# Fitting a nanobody to the helical face of BPUM_0734

A surface that mixes oily side chains with charged ones sets a binder two tasks. It has to cover the hydrophobic parts closely, while leaving each nearby charge with either water or a suitable partner. The site on UPF0435 protein BPUM_0734, from Bacillus pumilus, posed this problem on a mostly helical face.

Target sequence: MSEQKAAEVNQLIEDISQKLNMLNIGVIKAEDFSPDKYEDIEFLHQMVMKKSSFSPSEMQAIASELKNLRK

Starting nanobody: AVQLQASGGGFVQPGGSLRLSCAASGFTSDIFGMGWFRQAPGKEREFVSYIRWFDGKTYYADSVKGRFTISRDNSKNTVYLQMNSLRAEDTATYYCAKSGKILFNNSPSSYGYWGQGTQVTVSS

Here is the predicted structure of the unmutated complex.
């Protein structure tokens, strides 16, 4: 169960990182995130994948949310 | 710059209804949410309701669930709070706020922009 959720979280984080071309995302790993935060991570993923572009302030806000979601 | 203007407060009898509005200007992003807070004299500002702007998901304090409804009009950059079945304990100054975060948070410290309050008084 927890390995499945970790794998799902890892995929969501990888997708976000790839689309946003976030440098240093390699220091952010699925093990850094709790499966208990899956719904928040899923929403961030859906939002990121739907938008075509992000302002600097939006990018900063996304990075901040990811930092706050880490264990 | 974001500016928020709350209106619609007033005096109402218990069981009555009011509709608050909060017009936002300078709102250039669709990923931040907006919320309502309230503060009675001698009390801390407390969370009332929040709407996530990107998809419209709503959150409510337990004390107002089933009685209050938050909604929005994207074309007017306006958020609303429909308050029904009002009680004396709902008496407070109501504030709208814009979140500085993408994810829901019920703490006033997570909100970077605040409107001027509008008074709601519920009394017979």
């Amino acid at each position: 169960m927890s390995e499945q959720k970790a794998a799902e979280v890892n995929q969501l984080i990888e997708d976000i990182s790839q689309k946003l071309n976030m440098l240093n995302i390699g220091v952010i790993k699925a093990e850094d995130f709790s499966p208990d935060k899956y719904e928040d991570i899923e929403f961030l993923h859906q939002m990121v994948m739907k938008k075509s572009s992000f302002s600097p302030s939006e990018m900063q806000a996304i990075a901040s949310e990811l930092k706050n979601l880490r264990k | 710059a974001v500016q928020l203007q709350a209106s619609g407060g007033g005096f109402v009898q218990p069981g009555g209804s009011l509709r608050l509005s909060c017009a936002a200007s300078g709102f250039t992003s669709d990923i931040f949410g907006m919320g309502w807070f309230r503060q009675a004299p001698g009390k801390e500002r407390e969370f009332v309701s929040y709407i996530r702007w990107f998809d419209g998901k709503t959150y409510y304090a337990d004390s107002v669930k089933g009685r209050f409804t938050i909604s929005r009009d994207n074309s007017k950059n306006t958020v609303y709070l429909q308050m029904n079945s009002l009680r004396a304990e709902d008496t407070a100054t109501y504030y709208c706020a814009k979140s500085g975060k993408i994810l829901f948070n019920n703490s006033p410290s997570s909100y970077g922009y605040w409107g001027q309050g509008t008074q709601v008084t519920v009394s017979s």

All structures and binding outcomes here came from computation, with nothing measured at the bench. Residues are numbered sequentially along each chain, without an antibody numbering scheme.

In the starting model, the binder's third loop, CDR3, laid Ile102 and Leu103 across a target patch that included Phe43, Leu44, Met47, Ile62 and Leu69, and their backbones hydrogen-bonded to target Glu65. Phe54 in CDR2 covered target Phe43, Met47, Lys50 and Lys51, while CDR1 sat around target Lys51, Glu58 and Ala61. A script chose the changes, making each candidate from the best design so far, against which it was then judged.

## R52L + K101Y

Predicted affinity decreased sharply. Leucine at binder position 52 still rested on target Phe43, as arginine had. Lys101 had only grazed target Ser64, Glu65 and Asn68, whereas tyrosine lay against Glu65, and binder Phe54 lost contact with target Lys51. Removing positive charges near an acidic surface may have hurt, but neither change was tested alone.

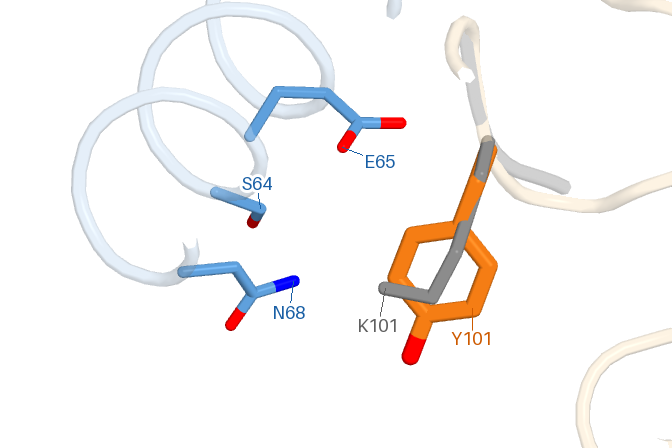
K101Y, with the old side chain in gray, the new one in orange, and target Ser64, Glu65 and Asn68 in blue. Throughout, dashed lines are the polar contacts of just the one model drawn; the text goes by what most predictions agree on, which may be fewer bonds.

## F54Y + I102H

This pair brought a large decrease in predicted affinity, and the binder could not be placed reliably. Both original side chains had touched target Met47, with Ile102 also reaching Leu44, Ala61, Ile62 and Glu65. A hydroxyl and an imidazole are costly to bury without hydrogen-bond partners, which offers a plausible explanation.

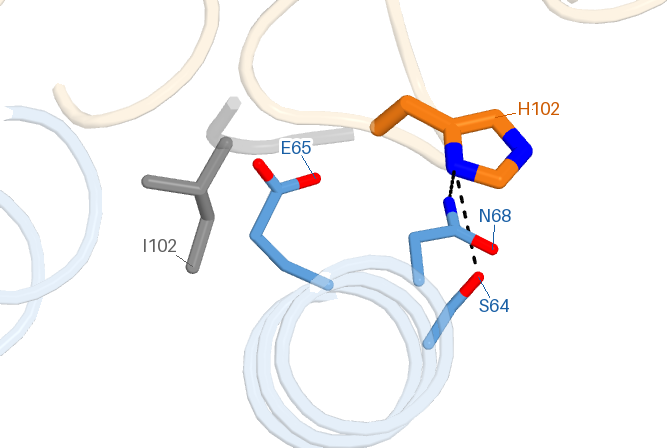
I102H near target Ser64, Glu65 and Asn68, with the old binder laid onto the new pose.

## P108E

Predicted affinity was essentially unchanged. Neither proline nor glutamate at this CDR3 position made lasting contact with the target, and the starting design stayed in place.

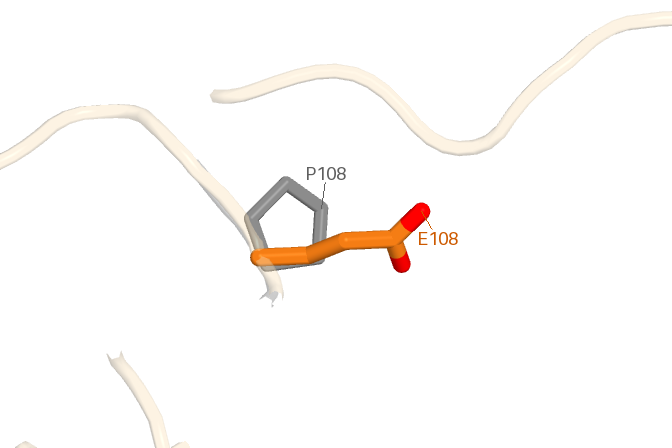
P108E, with no target residue close enough to draw.

## F54D + K101M

Here predicted affinity fell steeply. Binder Asp54 kept contact with target Phe43 and formed a salt bridge to Lys50, but gave up the ring's packing on Met47 and Lys51. Met101 settled against target Glu65, while binder Ser29 and Asp30 lost their links to target Glu58 and Lys51. The new ion pair apparently could not make up for the combined losses.

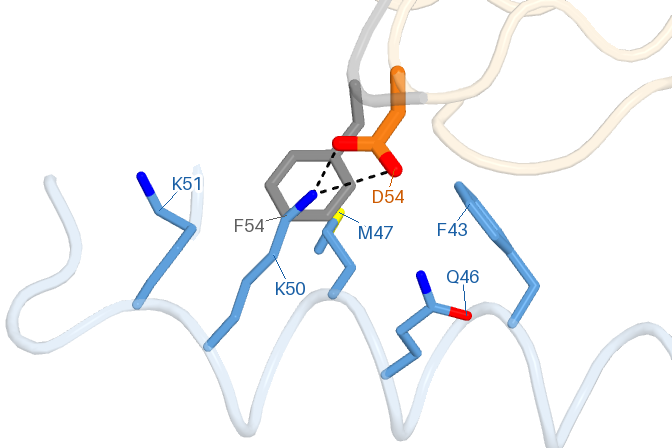
F54D among target Phe43, Gln46, Met47, Lys50 and Lys51.

## K101S + I102F

The result was a decrease in predicted affinity. Binder Ser101 gained a hydrogen bond to target Glu65, but Phe102 lacked isoleucine's backbone bond to that residue, and its packing shifted from Leu44 and Glu65 toward Glu58. Binder Ser29 and Asp30 again lost their polar links. The larger ring may have nudged the whole interface out of register.

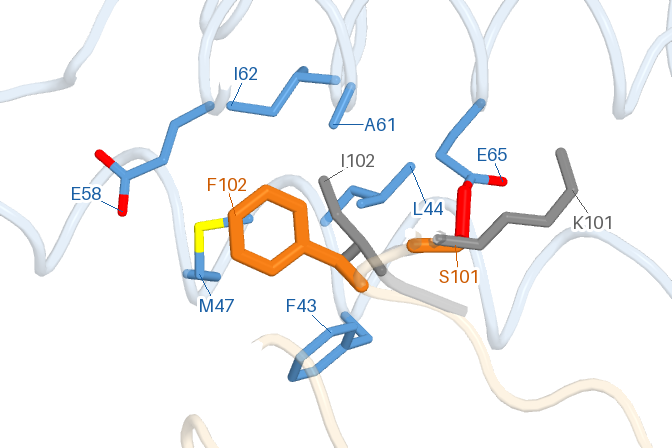
K101S + I102F beside target residues including Leu44, Met47, Glu58, Ile62 and Glu65.

## K101R + P108E

Predicted affinity increased. Where binder Lys101 had only brushed the target, Arg101 lay against Glu65 and formed a salt bridge with it. Glu108 had no stable target contact. The bridge probably helped, although Glu108, neutral by itself earlier, could have contributed in combination. Both changes were carried forward.

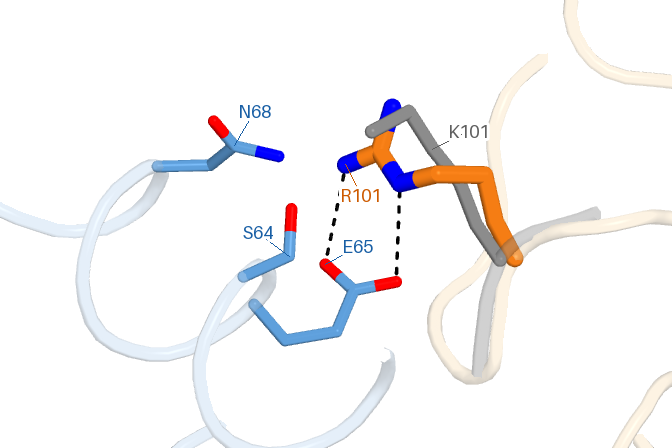
K101R next to target Ser64, Glu65 and Asn68.

## I102K

This single change caused a large drop in predicted affinity and left no trustworthy pose. Binder Ile102 had nestled among target Leu44, Met47, Ala61 and Ile62. Lysine would bring a charge into that oily setting, and the cost of stripping away its water likely outweighed any attraction to nearby Glu65.

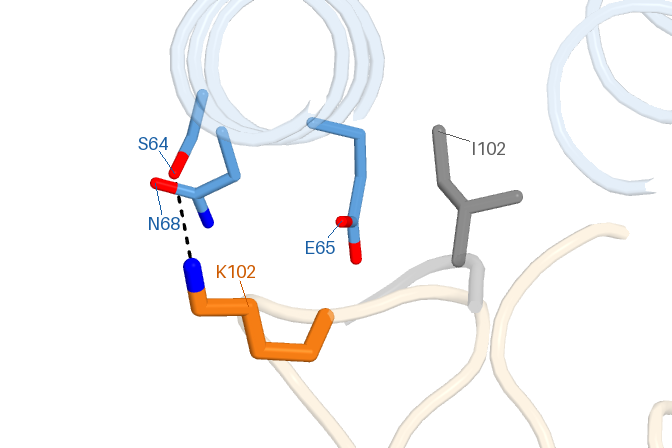
I102K near target Ser64, Glu65 and Asn68, with the old binder superimposed on the new pose.

## F32I + R101K

Predicted affinity decreased greatly, and the binding pose became uncertain. Beforehand, binder Phe32 had rested on target Ala61, and Arg101 had paired with target Glu65. Lysine preserves the charge, whereas branched isoleucine cannot reproduce a flat ring. That made F32I the likelier cause, though it was not isolated.

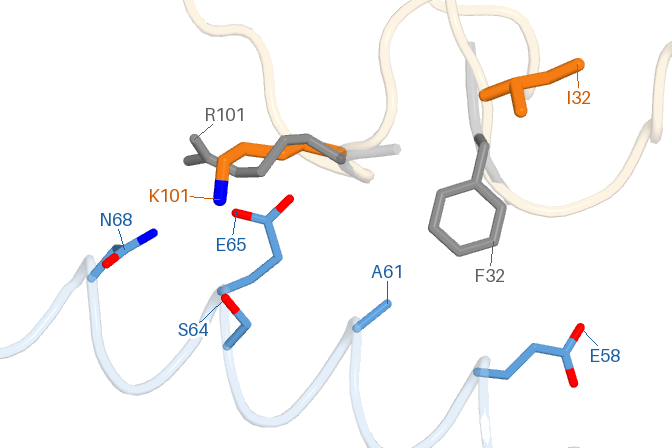
F32I + R101K with target Glu58, Ala61, Ser64, Glu65 and Asn68.

## T58A

An increase in predicted affinity followed. Binder position 58, in CDR2, made no persistent target contact as either threonine or alanine, so the contacts do not explain the gain. Ala58 joined Arg101 and Glu108 in the best design so far.

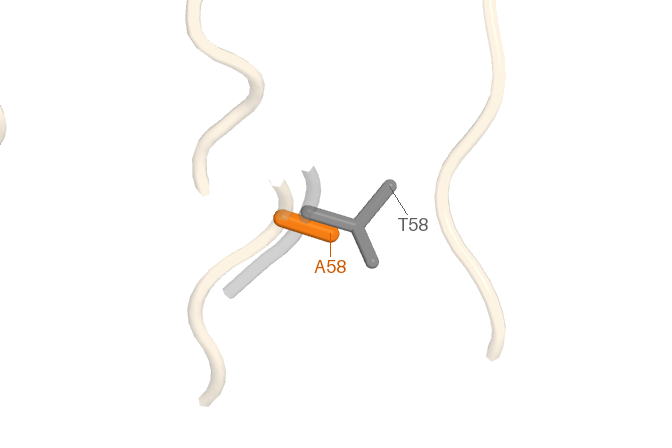
The binder's T58A change, with no target residue near enough to show.

## F32L + N106D

Together these lowered predicted affinity substantially. Binder Phe32 had by now been covering target Glu58 and Ala61, but leucine only skimmed Ala61. Binder Ser29 lost its hold on Glu58, and Asp30 traded its salt bridge with target Lys51 for contacts with Ser55 and Glu58. Position 106 stayed off the interface, suggesting that the missing ring had helped to seat CDR1.

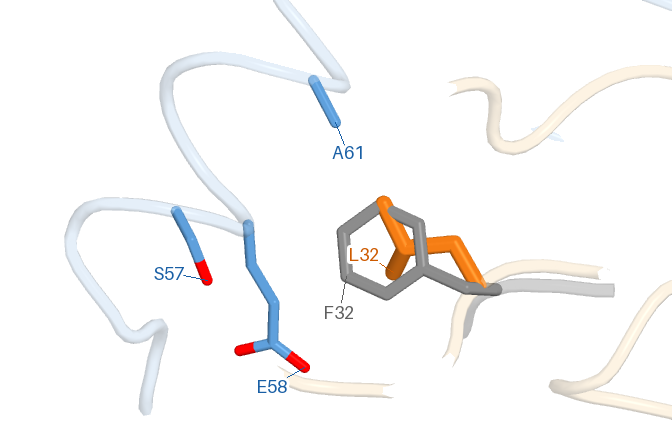
F32L beside target Ser57, Glu58 and Ala61.

## R101K

Predicted affinity held about level. In this background, binder Lys101 made the same packing contact and salt bridge with target Glu65 as arginine did, so either cation seemed able to serve. The best design so far kept Arg101.

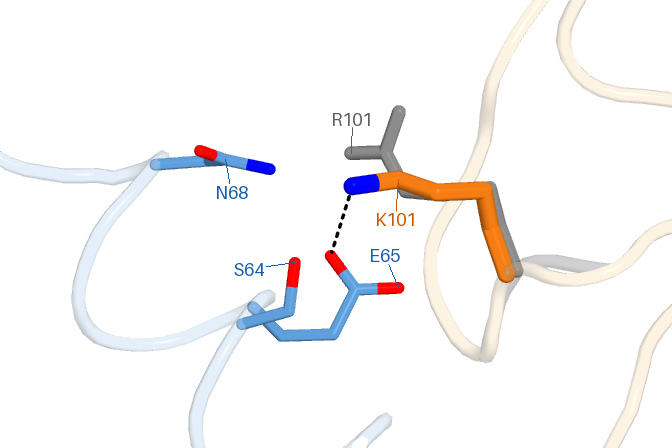
R101K facing target Ser64, Glu65 and Asn68.

## I31V + A58Q

This candidate's predicted affinity decreased. Binder Val31 kept isoleucine's contacts with target Met47, Lys51 and Glu58, and binder Gln58 did not engage the target. The losses appeared in CDR3, where Ile102 stopped packing against target Leu44 and Glu65, and Leu103 left Phe43. Either change might have shifted how the binder sat.

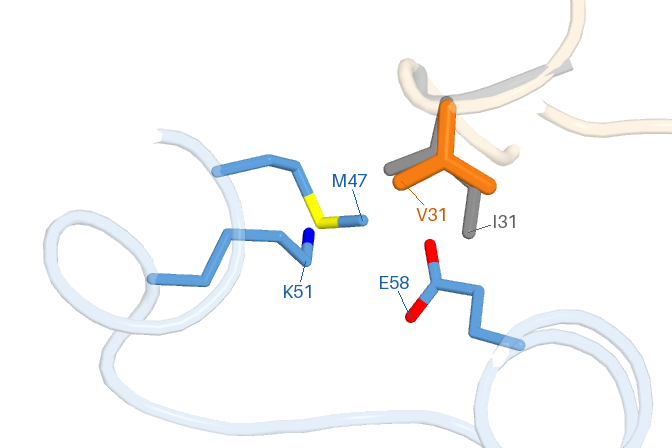
I31V against target Met47, Lys51 and Glu58.

## Y59R + I102L

A steep decrease in predicted affinity resulted. Binder Leu102 retained target Ala61, Ile62 and Glu65 but lost Leu44 and Met47, and binder Phe32 came away from Ala61. Arg59, replacing a CDR2 tyrosine with no regular contact, scarcely reached target Glu39. Leucine matches isoleucine in size but branches farther from the backbone, so shape may have mattered, although Y59R could share the blame.

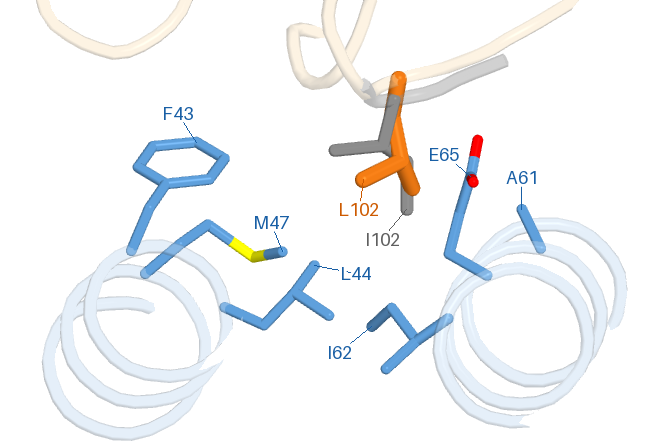
I102L among target Phe43, Leu44, Met47, Ala61, Ile62 and Glu65.

## R101G + I102F

Predicted affinity dropped markedly. Glycine removed the binder's salt bridge to target Glu65. Phe102 reached the hydrophobic patch and kept its backbone hydrogen bond, but binder Asp30 and Phe54 both lost target Lys51. A missing charge, a more flexible loop and a bulkier side chain could each have contributed.

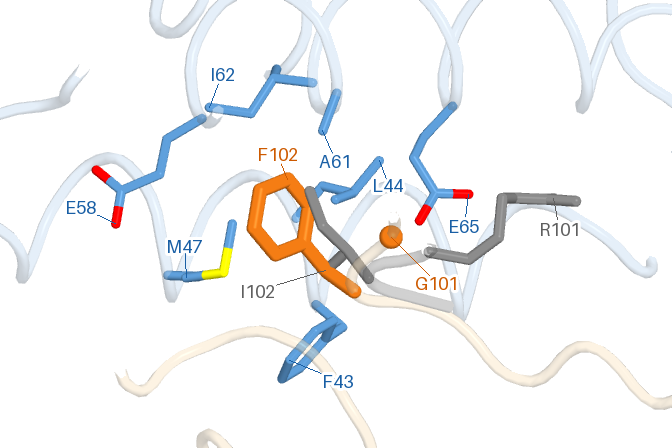
R101G + I102F with target residues including Leu44, Met47, Glu58, Ile62 and Glu65.

## R101K + E108P

Restoring these starting residues decreased predicted affinity. Binder Lys101 only grazed target Glu65 and Asn68, without a salt bridge. Since R101K alone had been tolerated in the same design, the difference pointed to position 108. Glu108 had no consistent target contact, but it may have helped the loop present residue 101. Any such benefit depended on context, as P108E had made little difference to the starting design.

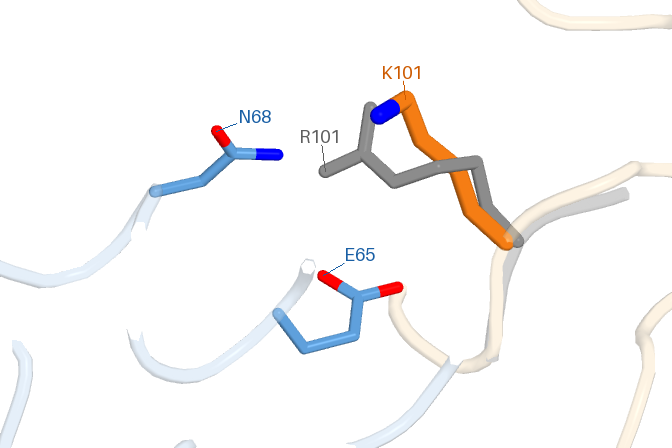
R101K near target Glu65 and Asn68.

## N106D + S110D

With these changes, predicted affinity increased. Neither CDR3 position held a contact with the target before or after, and binder Ile102 even lost its packing on target Leu44, so the contacts leave the gain unexplained. Both aspartates were carried forward.

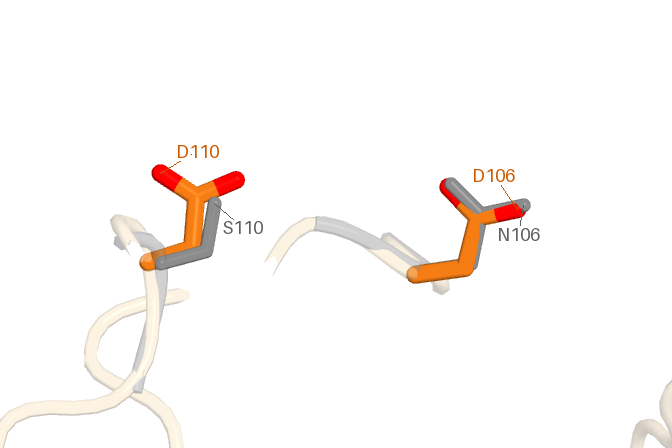
N106D + S110D, with no target residue within drawing range.

## G100K + R101K

There was no appreciable shift in predicted affinity. Binder Lys100 lightly touched target Ala61, where glycine had made no lasting contact. Lys101 preserved the bridge to target Glu65, and Ile102 regained target Leu44. The extra charge found no evident partner, and neither change was kept.

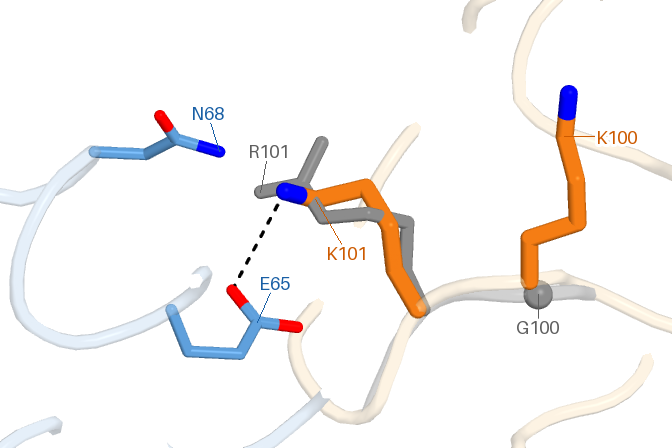
G100K + R101K beside target Glu65 and Asn68.

## I31K + R52M

Predicted affinity decreased by a wide margin, with no dependable pose to inspect. Binder Ile31 had lain against target Met47, Lys51 and Glu58, and Arg52 against Phe43. Lysine at 31 would put a charge beside both a methionine and another lysine, a plausible penalty that could not be separated from the effect of R52M.

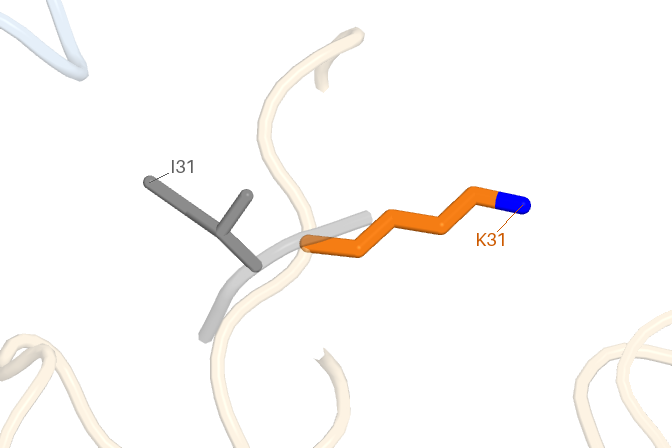
I31K, with the old binder overlaid on the new pose and no target residue close enough to draw.

## K101R + P108E + T58A + N106D + S110D

The best design overall carried these five changes. Its predicted affinity was far higher than that of the starting nanobody, and its interface was modelled with confidence.

Final sequence: AVQLQASGGGFVQPGGSLRLSCAASGFTSDIFGMGWFRQAPGKEREFVSYIRWFDGKAYYADSVKGRFTISRDNSKNTVYLQMNSLRAEDTATYYCAKSGRILFNDSESDYGYWGQGTQVTVSS

Of the changed residues, only Arg101 steadily contacted the target. The final model also showed a salt bridge from binder Lys57 to target Glu39 that was absent at the start.

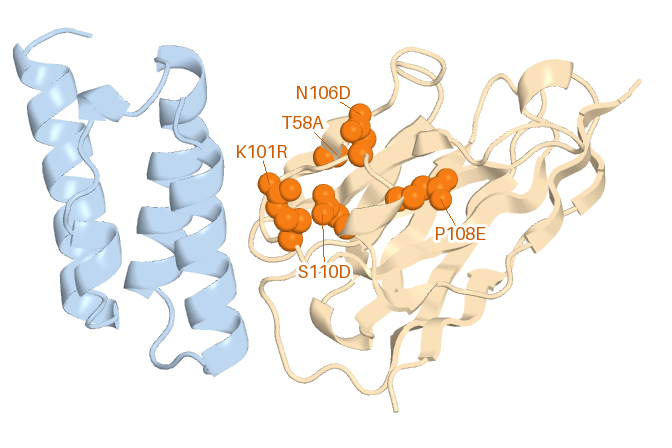
The final complex, with the target in pale blue, the binder in pale orange and the side chains that differ from the start as orange spheres.

## What this target wants from a binder

The predictions favor a closely fitted hydrophobic center. Binder Ile102 covered target Met47, Ala61 and Ile62, while Leu103, which was never varied, covered Phe43, Leu44 and Leu69. Both offered backbone hydrogen bonds to target Glu65. Around them, the models favor isoleucine at binder position 31 and phenylalanine at 32 and 54, although that evidence came from paired changes.

At the rim, they favor arginine or lysine at 101, positioned to pair with target Glu65, along with intact links from binder Ser29 to target Glu58 and from binder Asp30 to target Lys51. Away from the interface, they favor binder Ala58, Glu108 in the later background, and Asp106 together with Asp110, for reasons that direct contacts did not reveal.

The clearest thing to avoid is lysine at 102. More broadly, every candidate that altered Ile31, Phe32, Phe54 or Ile102, or removed the positive charge at 101, had lower predicted affinity, even when one hydrophobic side chain replaced another.